# Mutants of a minibinder against a Riemerella DUF4286 protein

The target was a DUF4286 domain-containing protein from Riemerella.

Target sequence: MSILSLTFHCEQGSISEWKTYFNKSIISHYKKTQNLKHYIASEVETERLQEGINFNFLLVFGTAEDRTNFITNELPNITMEVEKIFGDRVLVFATLLNPTSFNL

Starting binder sequence: SITVKLLEVNGDKYLVIKATTLSGTEFIYMKAIKKLTPEKIEKGLEILKKIMFDNYGVEPSDGPQDITFETEELNLNN

All structures and effects on binding were computed rather than measured, with each outcome reflecting how a predicted interface was rated.

## I28E

Binder I28, in strand 3, made a backbone hydrogen bond with target A94 and rested against target L96. I28E was predicted to leave a far weaker binder and was dropped. The mutant had no reliable placement, perhaps because a charge was poorly tolerated beside the paired strands.

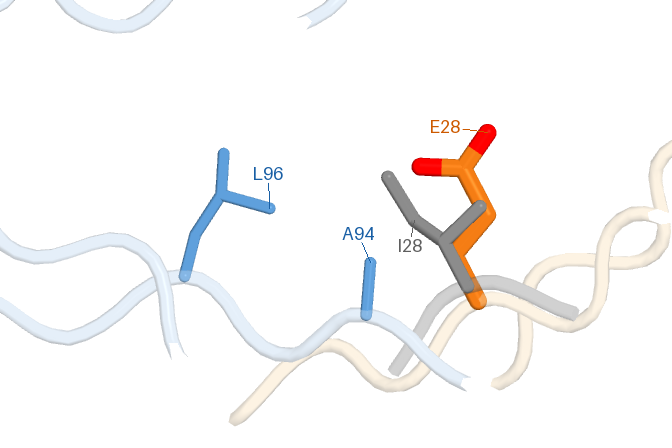
I28E near target A94 and L96, with the old side chain gray, the new one orange and target residues blue. Only one of the repeated predictions is pictured each time, with dashes for its possible hydrogen bonds; only those that persist from model to model count as bonds in the text.

## I28L+A32L

In strand 3, binder I28 met target A94 and L96, while binder A32 touched target M80 and E83. Expected binding was far weaker than the working design's, and no dependable complex emerged. Either leucine might have fitted poorly, and neither was kept.

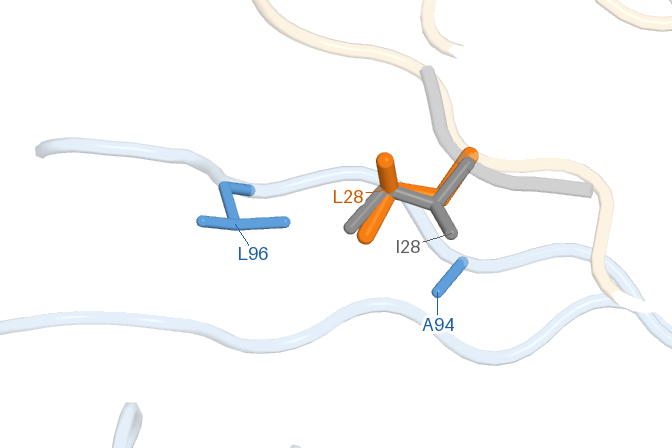
I28L beside target A94 and L96.

## I28V+M30I

Binder I28 lay against target L96, and nearby binder M30 against the target helix at L75, P76 and T79. The mutant's modelled interface rated far worse, and the pair was rejected. Its position on the target was uncertain, leaving no contacts to explain the loss.

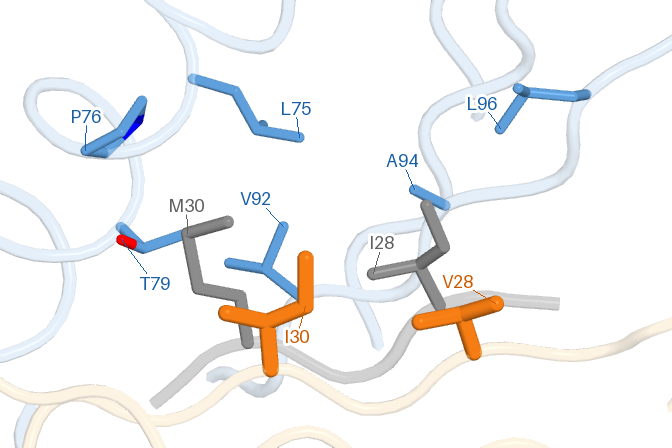
I28V+M30I with target L75, P76, T79, V92, A94 and L96.

## E26Y+M30S

Binder E26, in strand 3, paired backbones with target L96, while binder M30 touched the target helix. E26Y+M30S was predicted to weaken binding greatly and was discarded. No convincing arrangement was found. Serine may have removed needed nonpolar surface, though the tyrosine could also have contributed.

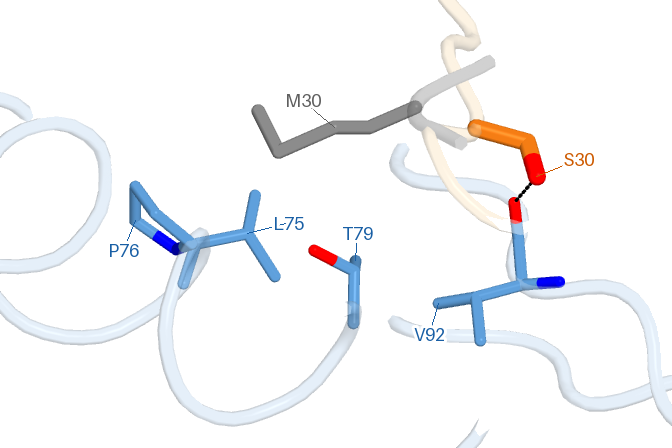
M30S near target L75, P76, T79 and V92.

## F27Y+A32I

In strand 3, binder F27 touched target T95, and binder A32 touched target M80 and E83. Binding was expected to fall far below that of the working design, which stayed unchanged. The mutant could not be placed reliably, so the cause remained unclear.

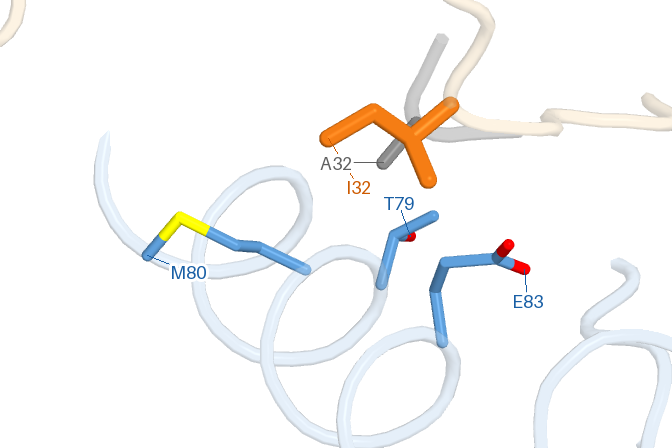
A32I beside target T79, M80 and E83.

## F27H

Binder F27 set a nonpolar ring against T95 on a target strand. With F27H, the computed interface was far better, and this mutant became the working design. Histidine kept the contact and added a hydrogen bond, suggesting that a polar ring better suited threonine's hydroxyl. Binder Y56 also gained contact with target T95 and a hydrogen bond to target S5.

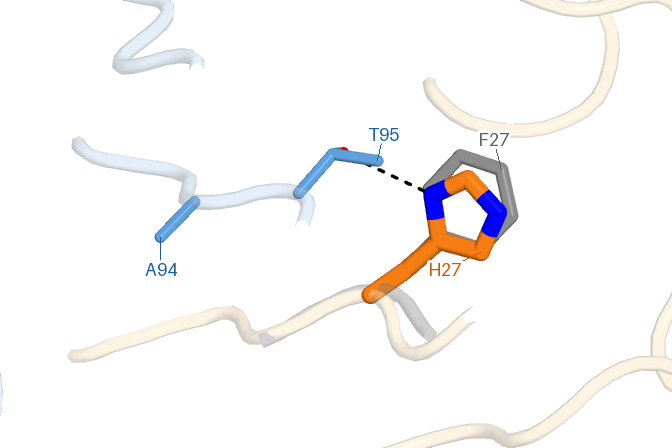
F27H with target A94 and T95.

## I51F

Binder I51, in helix 1, touched target H9 and F93. I51F was predicted to make a stronger binder and was carried forward. Phenylalanine lay against target T7 and F93, and binder Y29 gained contact with target L91, although binder Y56 lost its bond to target S5. The broader ring probably covered the target's sheet more fully.

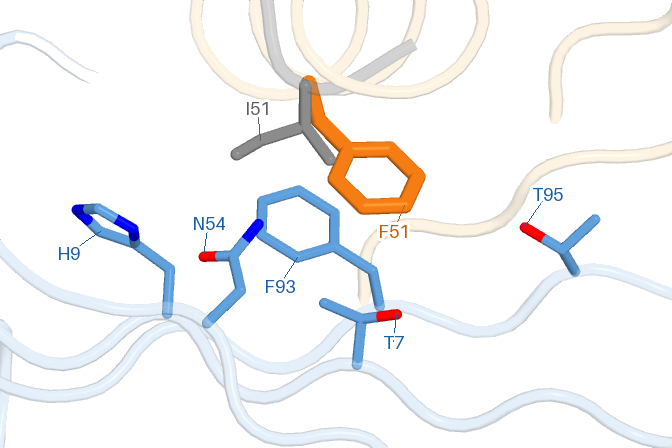
I51F among target T7, H9, N54, F93 and T95.

## M30I+D54E

Binder M30 touched target L75, P76 and T79 and paired backbones with target V92. Binder D54, in helix 1, grazed target R48 and L49. Expected binding was on par with the working design's, so neither mutation was adopted. Isoleucine kept the backbone bond and traded packing on target P76 for V92, while glutamate reached target L49. This tolerance hinted that I28V had caused the earlier loss with I28V+M30I, though the background differed.

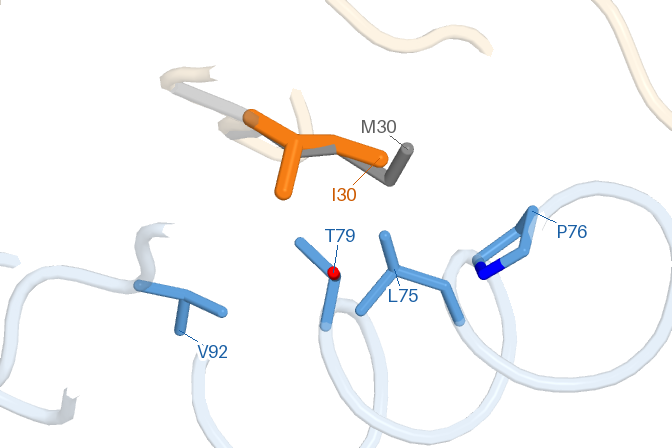
M30I near target L75, P76, T79 and V92.

## E26V+Y29Q

In strand 3, binder E26 paired with target L96, and binder Y29 covered target L91 and F93. The modelled interface was worse, and the pair was rejected. Valine preserved the old contacts, but glutamine lost target L91, and binder M30 lost its backbone bond to target V92. Removing the ring may have loosened the strand pairing, although neither mutation was tested alone.

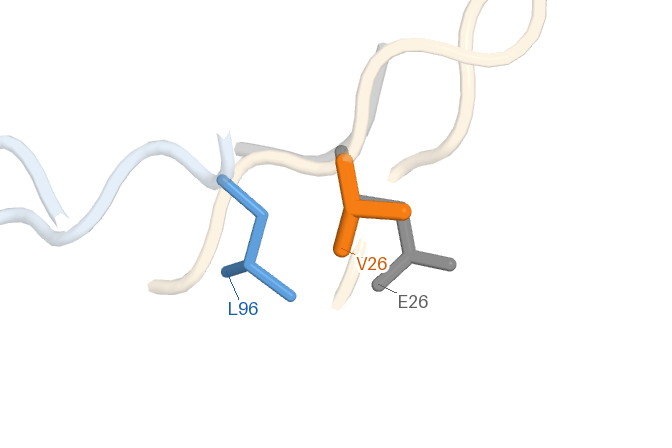
E26V beside target L96.

## I47L+L48V

Binder I47 and L48, in helix 1, both touched target F93. I47L+L48V left an about equally good binder in the prediction and was not kept. The new leucine reached target L91 as well as F93, which the valine only brushed. Binder Y29 lost target L91, and binder K43 lost its salt bridge to target D88. Gains and losses plausibly balanced.

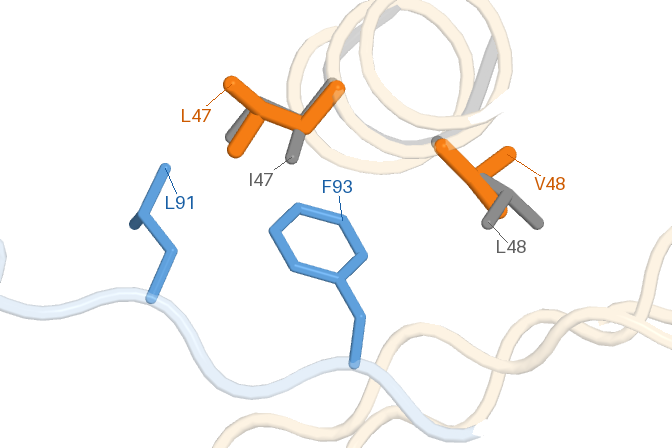
I47L+L48V with target L91 and F93.

## K31N+F51Y

Binder K31, in strand 3, formed salt bridges with target E83 and D88, while binder F51 covered target T7 and F93. Binding was expected to roughly match that of the working design, which was retained. Asparagine gave up the bridges, whereas tyrosine kept the ring contacts and hydrogen-bonded to target T95. Either the effects offset each other or both were small.

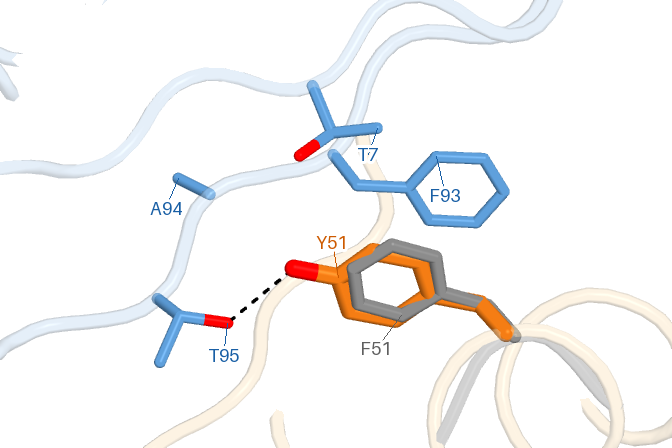
F51Y near target T7, F93, A94 and T95.

## K31Y

Binder K31, the partner of target E83 and D88, was next replaced alone. The computed interface of K31Y was worse, and it was dropped. Tyrosine only skimmed target T79, and both the salt bridges and binder M30's backbone bond to target V92 disappeared. Since the asparagine mutant had held level without the charge, disturbed strand pairing may have mattered here.

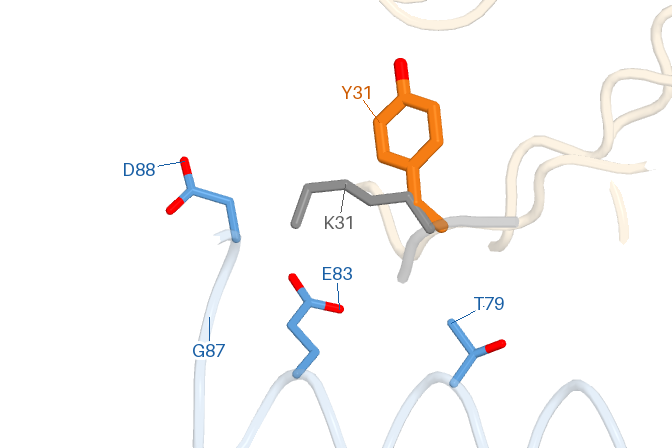
K31Y with target T79, E83, G87 and D88.

## Y29F+K43S

Binder Y29 lay on target L91 and F93, and binder K43, in helix 1, bridged to target D88. Y29F+K43S was predicted to leave a comparable binder and was not adopted. Phenylalanine kept the packing, while serine made no lasting contact. Apparently neither the hydroxyl nor this salt bridge was essential.

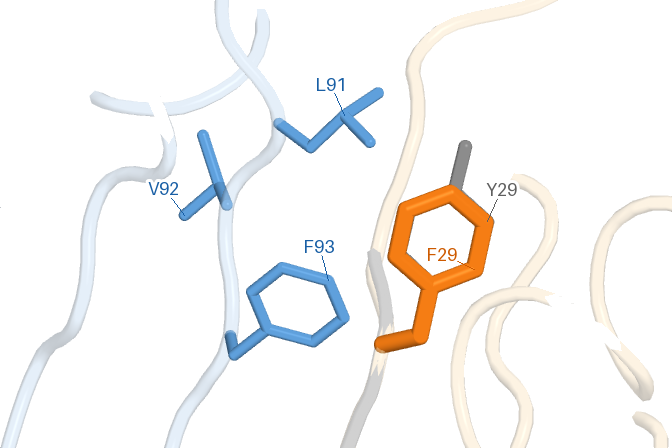
Y29F beside target L91, V92 and F93.

## A32Y+G63V

Binder A32 touched target M80 and E83, whereas binder G63, in a loop, had no stable target contact. Expected binding was stronger, and the mutant became the working design. Tyrosine spanned target T79, M80 and E83, while binder D12 lost contact with target M80. The valine stayed off the interface. Fuller coverage of the target helix was the likelier explanation, but an effect on the loop could not be excluded.

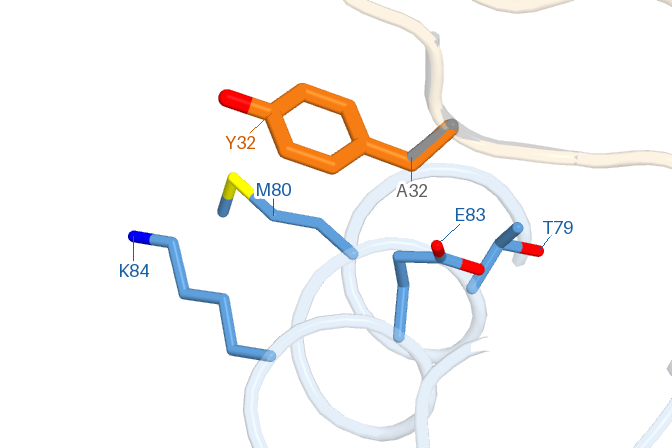
A32Y with target T79, M80, E83 and K84.

## F53Q

Binder F53, in helix 1, only grazed target R48. The modelled interface of F53Q was about equal to the working design's, and it was set aside. Glutamine made no persistent contact, and binder D54 slipped away from target L49, suggesting that this target loop contributed little.

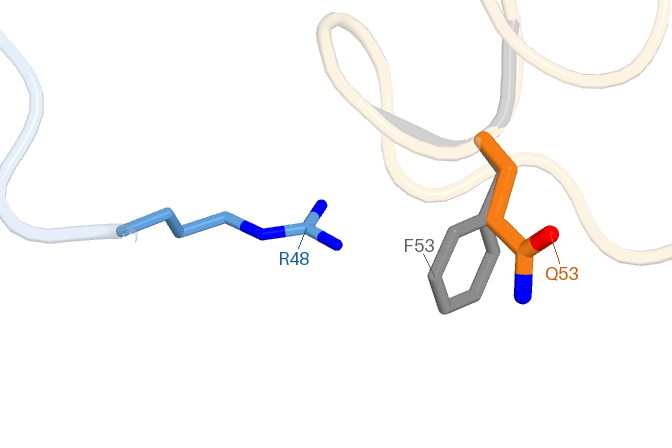
F53Q near target R48.

## E8I

Binder E8, in strand 1, had no regular partner on the target. E8I was predicted to leave an equally good binder and was not kept. Isoleucine found no partner either, presumably because the position lay outside the interface.

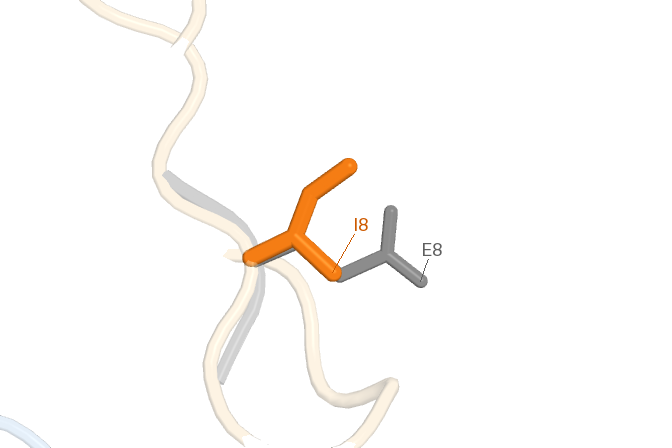
E8I, with no target residue close enough to be drawn.

## N55S

Binder N55, in helix 1, hydrogen-bonded to target N54. For N55S, expected binding was level with that of the working design, which stood. Serine kept the bond, apparently substituting adequately for the amide, and binder Y32 gained contact with target K84 without evident benefit.

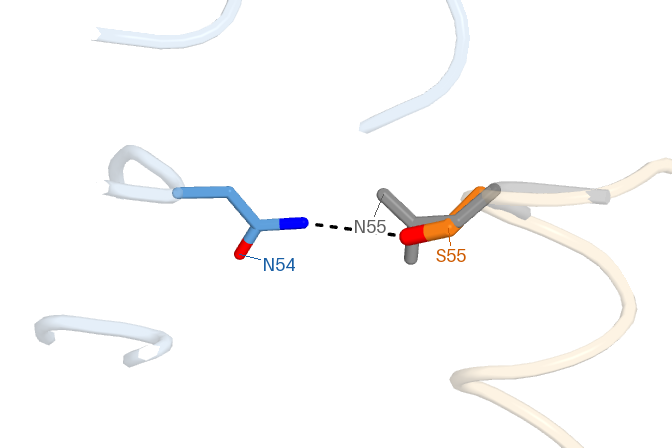
N55S beside target N54.

## N55I+Y56F

In helix 1, binder N55 bonded to target N54, and binder Y56 touched target T95. The computed interface rated about the same, and neither mutation was retained. Isoleucine lost the hydrogen bond, which seemed dispensable, while phenylalanine kept the packing. Target E51 gained a salt bridge with binder K50 but also neared the like charge of binder D54, possibly cancelling any benefit.

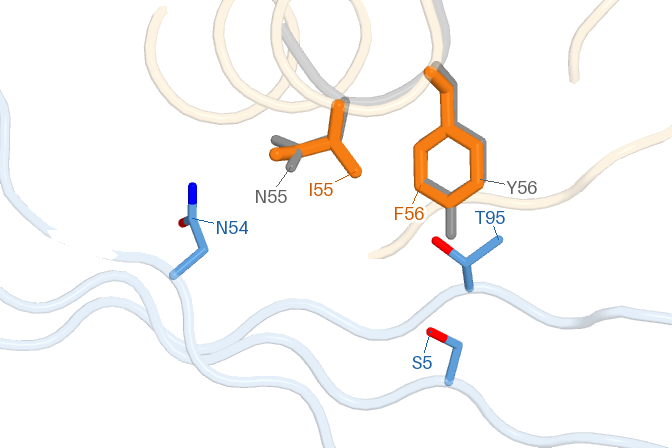
N55I+Y56F with target S5, N54 and T95.

## N55H

Binder N55, the hydrogen-bond partner of target N54, was changed to histidine. N55H was predicted to leave a similarly strong binder and was not adopted. Histidine kept the bond and touched target V44, while binder Y56 gained hydrogen bonds to target S5 and T95. The contacts did not explain why these additions brought no gain.

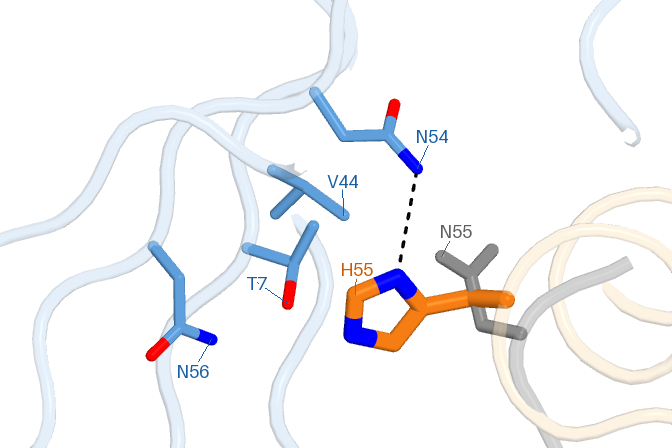
N55H among target T7, V44, N54 and N56.

## F27H+A32Y+I51F+G63V

The best-ranked design carried these four mutations, and its confidently predicted interface rated far better than the starting design's.

Final sequence: SITVKLLEVNGDKYLVIKATTLSGTEHIYMKYIKKLTPEKIEKGLEILKKFMFDNYGVEPSDVPQDITFETEELNLNN

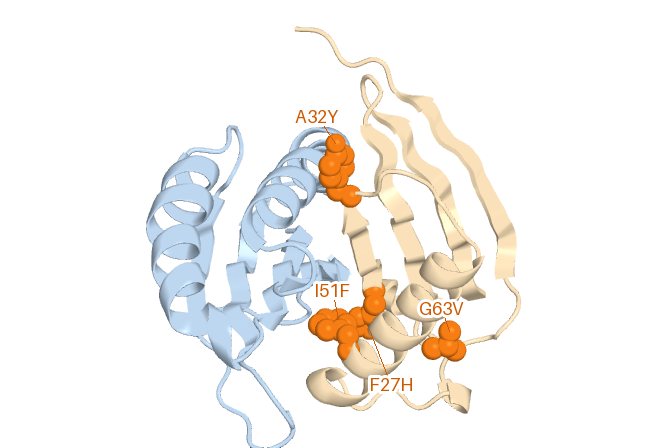
The final complex, with the target pale blue, the binder pale orange and side chains that differ from the start as orange spheres.

## What the predictions favored

The predictions favored a binder whose strand 3 paired backbones with target V92, A94 and L96 through binder positions 30, 28 and 26. The clearest single gain came from histidine at binder position 27, which both touched and hydrogen-bonded to target T95.

Two areas of packing accompanied this strand. On the target's sheet, the preferred design placed aromatic rings at binder positions 29 and 51 over target T7, L91 and F93. Against the target helix from L75 to E83, it used binder Y14, a nonpolar methionine at position 30 (isoleucine also appeared acceptable) and tyrosine at 32, the last tested only alongside G63V.

The predictions argued against replacing binder I28, since every mutant that did so fared far worse, and against tyrosine in place of binder K31. E26Y+M30S, F27Y+A32I and E26V+Y29Q were also disfavored, although blame within each pair was unresolved. Mutants at binder positions 8, 43, 47, 48 and 53 to 56 changed predicted binding little, so preserving the paired strand and its neighboring packing appeared to matter more than adding peripheral polar contacts.